# Mutating a minibinder against a putative oxidoreductase

The starting design is an 87-residue minibinder that lays its first helix across a helical face of the target, a putative dehydrogenase/reductase oxidoreductase protein, and pairs its first strand with a target strand.

Target sequence: MQQRPRHPSGLTRVSYPGFSAYAAAKAAVEMLSVYMARELGGRGITVNTIAPGAIATDFGGGLVRDDAEVNAQFAAMTALGRVGVPEDIGPMIASLLRDDNRWVTAQRIEVSGGQTI

Starting design: SDAERDARLVAALVAFLLPILSRLLTDDSGRFRGLVIVLTLDRDRDDDGNLIIRLRIERYVDDGDIVVVITVTITVDRNGNARESVR

Backbone model:
Amino acid sequence: MQQRPRHPSGLTRVSYPGFSAYAAAKAAVEMLSVYMARELGGRGITVNTIAPGAIATDFGGGLVRDDAEVNAQFAAMTALGRVGVPEDIGPMIASLLRDDNRWVTAQRIEVSGGQTI
Amino acid sequence: SDAERDARLVAALVAFLLPILSRLLTDDSGRFRGLVIVLTLDRDRDDDGNLIIRLRIERYVDDGDIVVVITVTITVDRNGNARESVR
């Protein structure tokens, strides 16, 4: 029932039952984050989730970092033309948490370089 | 069945995560201004094929500092049994 992947993201959803659990947990955390934003909003506290794109790290045994074909596949799917590095994510989170962004809450923010557009 | 295993896995992950999130909701520190939640999947391929799911919660405190509040690692074996580690 599913043409599987094949996949632009480089993760093969079909092959891994634990991947469906990860997707479900991610959806649950994102939904709970919206409810937390509502409950904490009266205290002036923002709540957001970050969804990173493919990052050159030890994730998946370092596959994105170390395998040139996998790296190139993710880069080709990414509007900014490269995989990310941790320095693409951390400073963005730090910026988001500054008071200048106090009106940004209850959001899921993809920090992916435009992966899969 | 695979669907029953996946349902048990999801239930275990949610049951573990809810108390952590609830504790954050009741954190009454006056310097706490924002949360960013990052959920990532990692996989321990070479040992037992376990899935490692990491939840990282960062909060902003007033003086411009970001404090990592909790890193939770949930290890899920191929039978769907979940084990957690909190740092």
């Amino acid at each position: 029932m599913q043409q599987r992947p094949r996949h632009p993201s480089g993760l093969t959803r079909v092959s891994y039952p634990g991947f469906s659990a990860y997707a479900a947990a991610k959806a649950a955390v994102e939904m709970l984050s919206v409810y937390m934003a509502r409950e904490l909003g009266g205290r002036g506290i923002t709540v957001n989730t970050i969804a990173p794109g493919a990052i050159a790290t030890d994730f998946g045994g370092g596959l994105v970092r170390d395998d040139a074909e996998v790296n190139a596949q993710f880069a080709a799917m990414t509007a900014l033309g490269r995989v990310g590095v941790p320095e693409d994510i951390g400073p963005m989170i730090a910026s988001l948490l500054r008071d200048d962004n106090r009106w940004v809450t209850a959001q899921r923010i993809e920090v992916s370089g435009g992966q899969t557009i | 069945s695979d669907a029953e295993r996946d349902a048990r896995l999801v239930a275990a992950l949610v049951a573990f995560l809810l108390p952590i999130l609830s504790r954050l909701l009741t954190d009454d520190s006056g310097r706490f201004r924002g949360l960013v939640i990052v959920l990532t999947l990692d996989r321990d391929r070479d040992d037992d094929g376990n899935l490692i799911i990491r939840l990282r919660i960062e909060r902003y405190v007033d003086d411009g500092d970001i404090v990592v509040v909790i890193t939770v690692t949930i290890t899920v074996d191929r039978n769907g049994n979940a084990r957690e580690s909190v740092r």

The binder's helix runs from target S20 to L40, touching mostly nonpolar side chains. Alongside it, binder L35 and I37 form backbone hydrogen bonds with the target strand at T46, N48 and I50.

All structures and outcomes here are predicted by a model; none comes from an experiment. Each variant is made from and compared with the working design, the best one so far.

## 1. D27E and L39K

Binder D27, in a loop, hydrogen-bonds through its backbone to target R43, while binder L39, on the first strand, rests against target Y22, A25 and K26. What do D27E and L39K do together?

The pair is computed to be strongly unfavorable and is discarded. No reliable bound arrangement emerges, so the new contacts are unknown. Burying a lysine near target K26 could be costly, but neither mutation is tested alone.

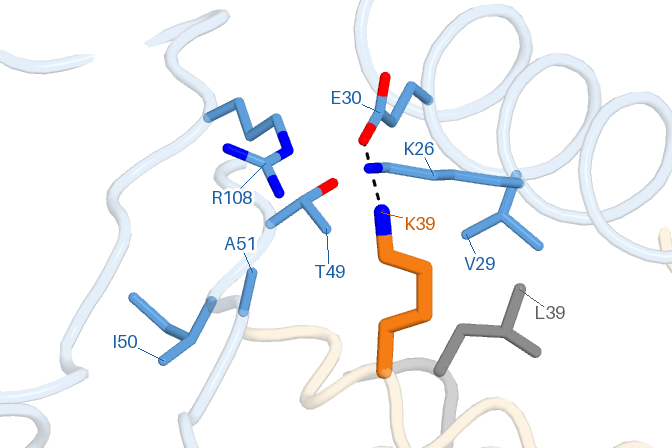
L39K near target K26, E30 and R108, with the old side chain in gray, the new one in orange and target residues in blue. Here and below, any dashes link polar atoms that lie close in one sampled model; the text follows the consensus of the predictions, so the two can differ.

## 2. R43F

The binder's own R43 sits in a loop and makes no lasting contact with the target. How does R43F fare?

Its computed effect is neutral, so the working design stands. The phenylalanine meets target H7, Y16, G18, F19 and Y22, but the binder shifts and loses hydrogen bonds to target Y22 and R43. The gains and losses may cancel.

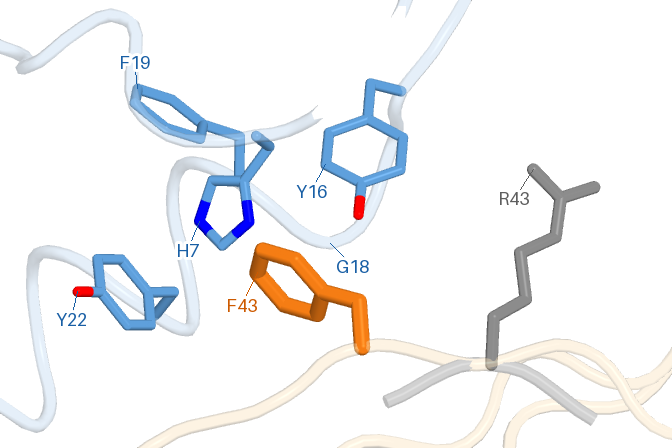
R43F with target H7, Y16, G18, F19 and Y22, the old binder overlaid on the new pose.

## 3. V10Y and V36T

Binder V10, on the helix, touches target A24, and binder V36, on the first strand, lies against target I50, I93 and L97. What follows from V10Y with V36T?

This variant is computed to be unfavorable and is dropped. Its placement on the target is too uncertain to read contacts from. Tyrosine may crowd the helix interface, or threonine's hydroxyl may sit poorly in a nonpolar patch.

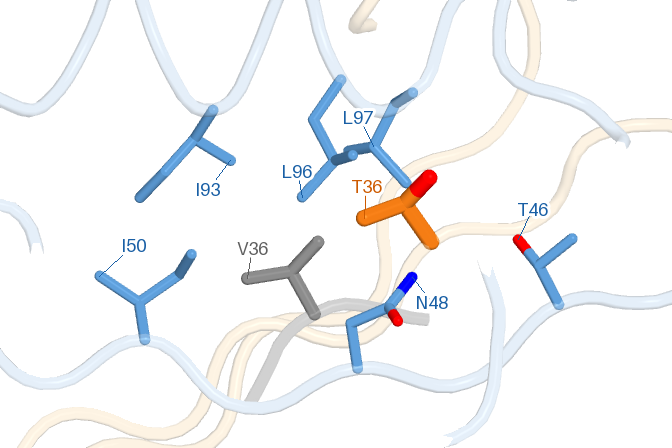
V36T near target I50, I93, L96 and L97, the variant overlaid on the earlier design's pose.

## 4. L24V and D27M

Binder L24, late in the helix, only grazes target M36, and the backbone of binder D27 bonds to target R43. What happens with L24V and D27M?

The prediction is essentially unchanged, and neither mutation is kept. Neither new residue holds a contact, but the binder moves and the backbone of its G30 bonds to target R43, perhaps standing in for the lost bond.

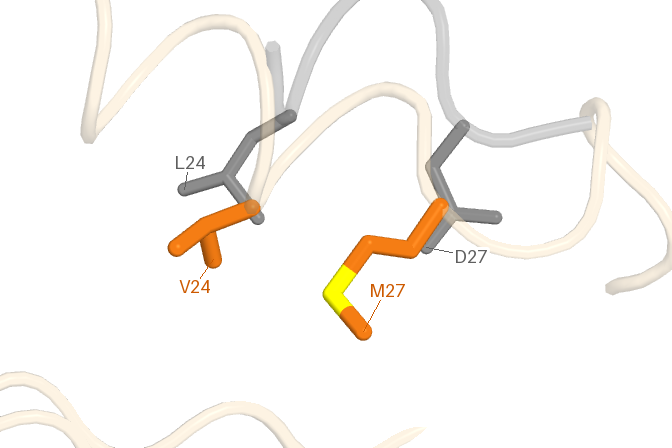
L24V and D27M, the old binder overlaid on the new pose, with no target residue near enough to draw.

## 5. R43T

Binder R43 still has no regular partner on the target. What does the smaller, uncharged side chain of R43T bring?

This mutation is computed to be neutral and is not adopted. Threonine touches target G18, while the binder shifts and gives up hydrogen bonds to target Y22 and R43. As with phenylalanine, contacts seem to be traded without net benefit.

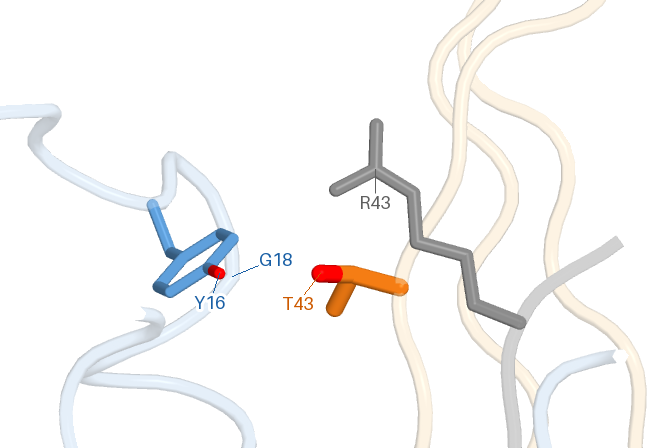
R43T beside target Y16 and G18.

## 6. D6N and I37W

Binder D6, early in the helix, hydrogen-bonds to target S20, and binder I37 pairs its backbone with target N48 and I50. How do D6N and I37W compare?

Together they are computed to make little difference, and the working design stays. Both positions keep their bonds; the asparagine also touches target P17 and the tryptophan target M36. In the shifted pose binder L21 loses M36, so the ring may merely replace an existing contact.

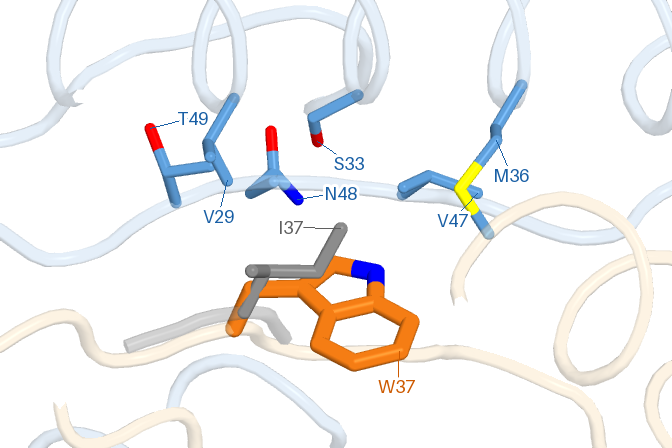
I37W among target V29, S33, M36 and V47.

## 7. L21R

Binder L21, on the helix, nestles against the nonpolar target residues L32 and M36. What is the effect of L21R?

It is computed to be strongly favorable, and this variant becomes the working design. Arginine still touches target M36 and forms a salt bridge with target E39, while binder L17 and L24 pick up target L32 and L40, respectively. Arginine probably suits this boundary because its hydrocarbon stem covers nonpolar surface while its charged tip reaches the acid.

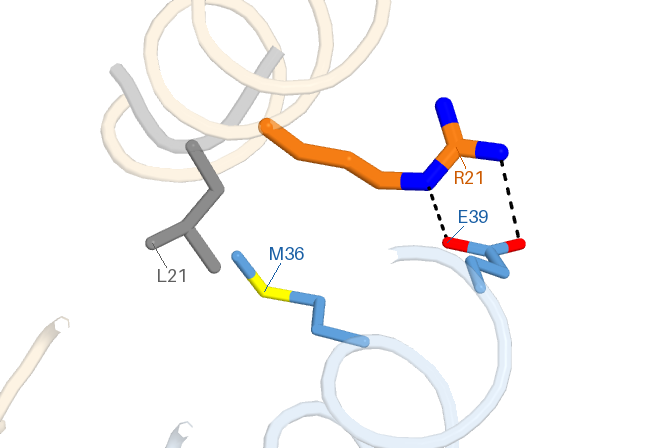
L21R with target M36 and E39, the old binder overlaid on the new pose.

## 8. V67D

Binder V67, on the third strand, leans on target L97. What does V67D do?

The change is computed to be unfavorable, so valine stays. Aspartate holds no target contact, and binder R33 loses its hydrogen bond to the backbone of target L97. A charged group that prefers water is presumably a poor neighbor for leucine.

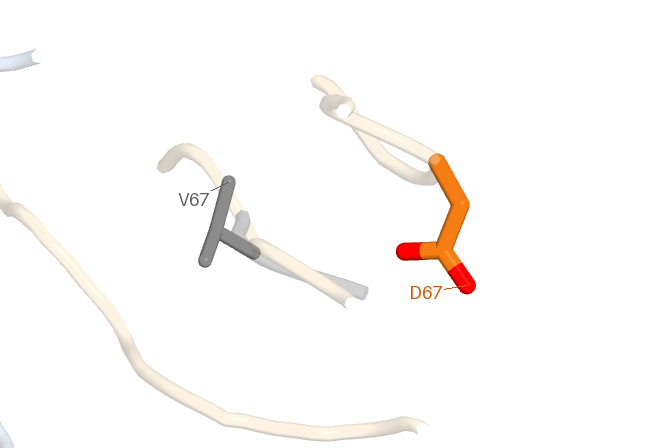
V67D, the old binder overlaid on the new pose, with no target residue within drawing range.

## 9. L39D and V67W

Binder L39 now lies against target Y22 and K26 and pairs its backbone with target I50, while binder V67 touches target L97. How does L39D with V67W turn out?

The computed result is strongly unfavorable, and both are discarded. In a shifted pose, aspartate forms salt bridges with target K26 and R108, but it leaves target Y22 and sits near the like charge of target E30. Tryptophan finds no stable partner. The salt bridges apparently cannot repay the combined costs.

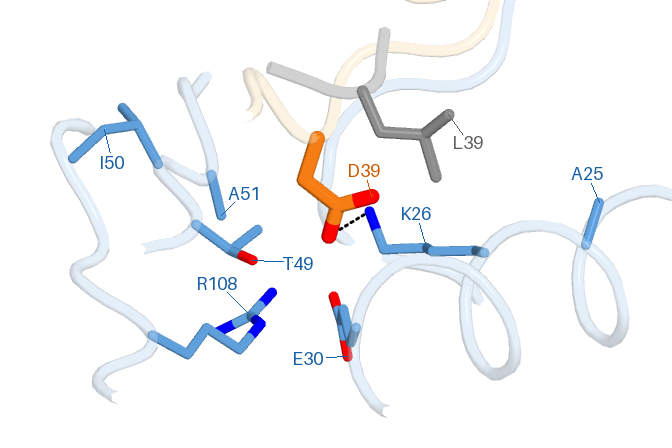
L39D among target K26, E30, T49, A51 and R108.

## 10. P19R and V67E

Binder P19, in the helix, has no persistent target contact, whereas binder V67 meets target L97. What comes of P19R with V67E?

This combination is computed to be unfavorable and is set aside. The binder shifts, and neither new side chain engages the target. Losing valine's nonpolar contact is a plausible cause, as with V67D, though P19R may contribute.

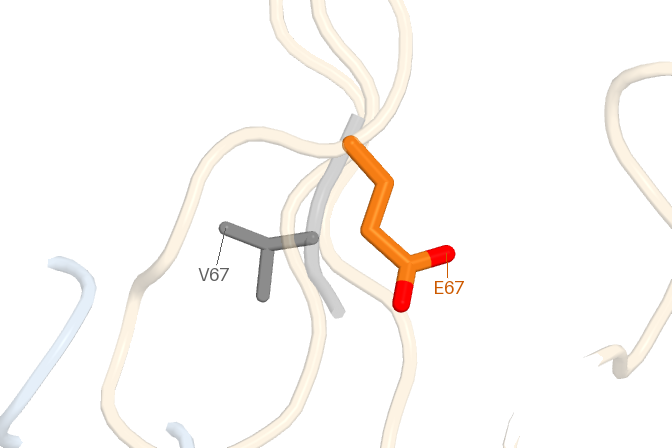
V67E, the old binder overlaid on the new pose, with no target residue close enough to show.

## 11. F32W and L35F

Binder F32, in a loop, touches target I45. Binder L35 rests on target V47 and pairs with the backbone of target T46 and N48. What do F32W and L35F produce?

They are computed to be strongly unfavorable together and are not kept. The old contacts at both positions persist, and the new phenylalanine adds target L40 and I45, although binder R33 loses its bond to target L97. The contacts do not explain so large a setback; strain from the bulkier rings is one possibility.

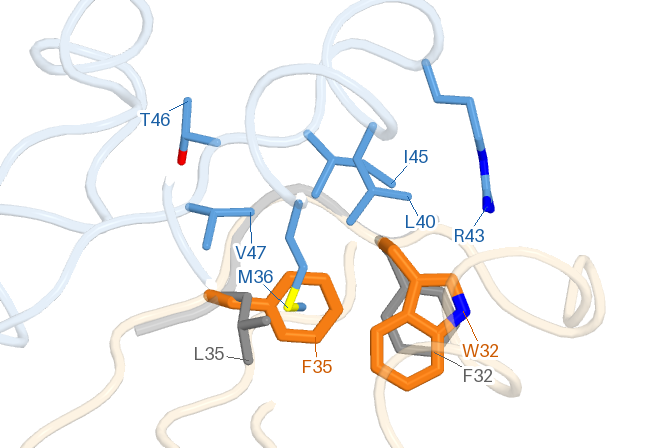
L35F and F32W with target M36, L40, I45 and V47.

## 12. L39G

Binder L39 contacts target Y22 and K26 and bonds to the backbone of target I50. What happens when L39G removes its side chain?

Removal is computed to be strongly unfavorable, and leucine is retained. Glycine keeps the backbone pairing but loses target Y22 and K26. Leucine's nonpolar bulk probably fills this site and steadies the strand, which also fits the variants carrying lysine or aspartate here.

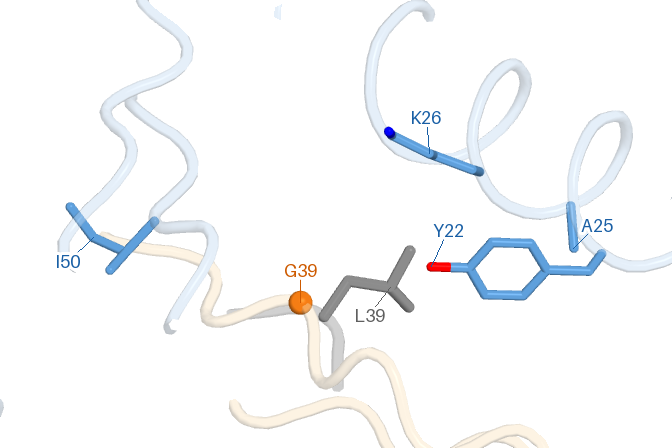
L39G with target Y22, A25, K26 and I50.

## 13. L35Y

Binder L35 sits against target V47 within the paired strands. How does L35Y fare on its own?

Tyrosine is computed to be unfavorable, leaving the working design as it is. The backbone pairing survives, but the ring trades target V47 for L40 and I45, and the binder moves. Taken with the variant containing L35F, this suggests that an aromatic ring fits here less well than leucine.

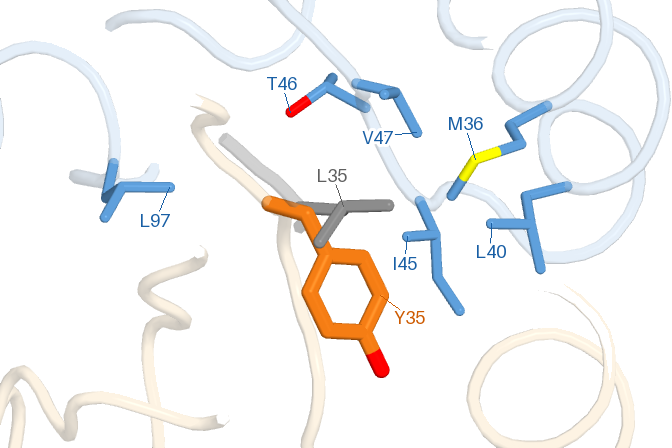
L35Y among target M36, L40, I45 and V47.

## 14. T26E and T40L

Binder T26, at the helix end, brushes target R43, and binder T40, on the first strand, touches target P52. What is the result of T26E with T40L?

The variant is computed to be strongly unfavorable and is dropped. Glutamate makes no lasting contact, while leucine keeps target P52 and adds F59. The binder shifts and loses hydrogen bonds to target Y22 and L97. That rearrangement may be the cost, but it cannot be assigned to either mutation.

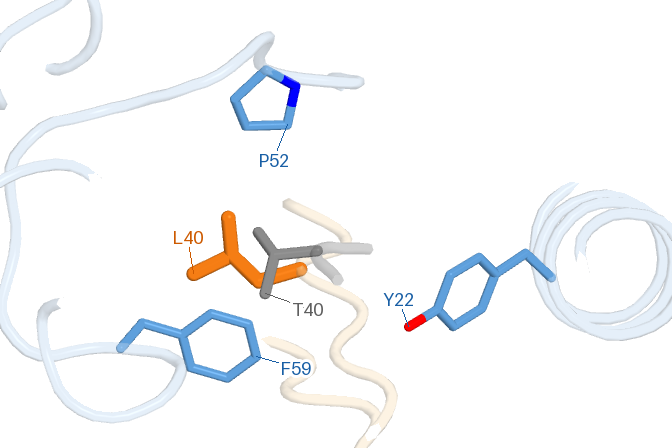
T40L with target Y22, P52 and F59.

## 15. L25P

Binder L25, near the helix end, lies against target E39 and L40, and its backbone bonds to target R43. What does L25P do?

Proline here is computed to be strongly unfavorable and is not carried forward. It only skims target R43; binder D27 also loses its bond to that arginine, and binder R21 loses target M36. Proline offers less nonpolar surface and lacks a backbone NH, so it may both remove packing and distort the helix.

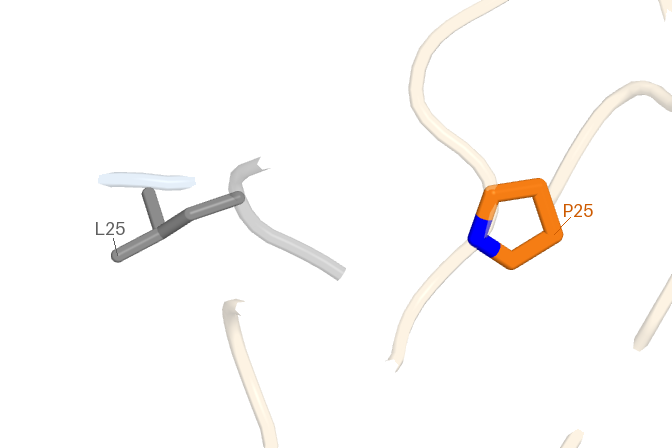
L25P, the old binder overlaid on the new pose, with no target residue near enough to appear.

## 16. L17F

Binder L17, in the middle of the helix, touches target L32. How does L17F compare?

The swap is computed to be strongly unfavorable, so leucine remains. Phenylalanine reaches target V29 as well as L32, but the pose changes: binder I37 loses target V29, and binder L24 moves from target L40 to M36. The ring probably displaces neighbors in an already snug interface.

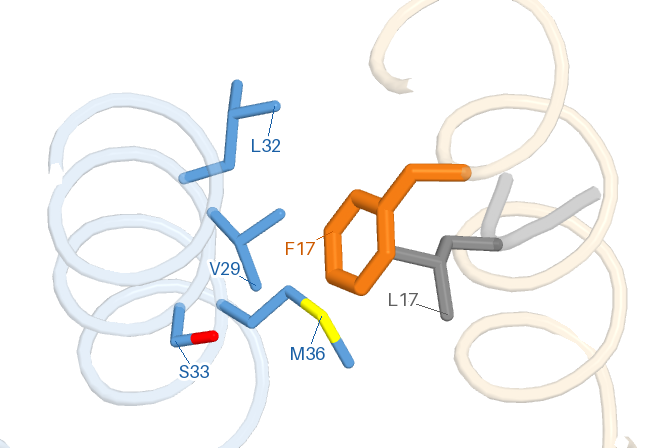
L17F with target V29, L32, S33 and M36.

## 17. D6N and G80F

Binder D6 bonds to target S20 and touches target A21, while binder G80, in a loop, shares a backbone hydrogen bond with target G18. What do D6N and G80F do together?

The pair is computed to be favorable, and both join the working design. Asparagine keeps the bond to target S20 and contacts target A21 and A24. Phenylalanine gives up the backbone bond and settles against target H7, Y16 and F19. Elsewhere, binder D28 gains a salt bridge with target R43. Covering the aromatic patch is a plausible source of the gain, but neither mutation is isolated.

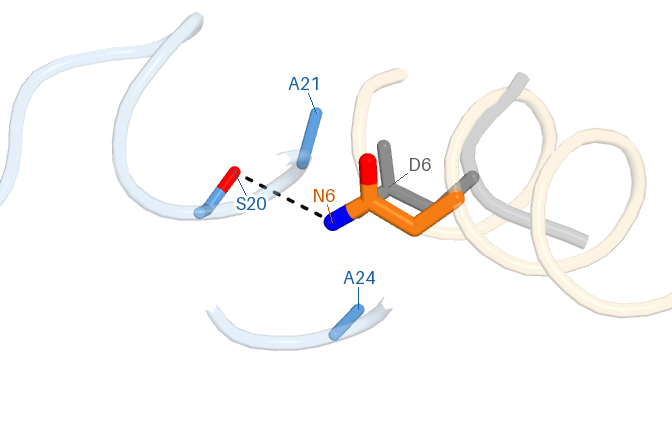
D6N with target S20, A21 and A24.

## The final design

The best design overall carries D6N, L21R and G80F. It is computed to be strongly favorable relative to the start, and its interface is predicted with confidence.

Final sequence: SDAERNARLVAALVAFLLPIRSRLLTDDSGRFRGLVIVLTLDRDRDDDGNLIIRLRIERYVDDGDIVVVITVTITVDRNFNARESVR

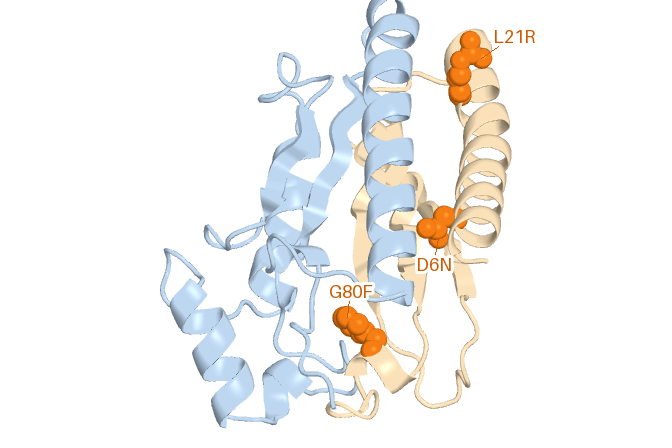
The final complex, with the target in pale blue, the binder in pale orange and side chains that differ from the start as orange spheres.

## What this target wants from a binder

The predictions favor a strand that pairs with target T46, N48 and I50, beside a helix with a mostly aliphatic face. They favor leucine at binder positions 17, 25, 35 and 39, and a small nonpolar side chain such as valine at binder position 67, against target L97. The clearest gain comes from arginine at binder position 21, spanning target M36 and E39. Asparagine at binder position 6 and phenylalanine at 80 are favored as a pair, one bonding to target S20 and the other covering target H7, Y16 and F19.

On the binder, the predictions argue against aromatic rings at 17 and 35, proline at 25, an acid at 67, and glycine or probably any charge at 39. Extra contacts alone are a poor guide: phenylalanine at binder position 43 reaches the same aromatic patch with no computed benefit, and no variant seen to shift the pose comes out ahead.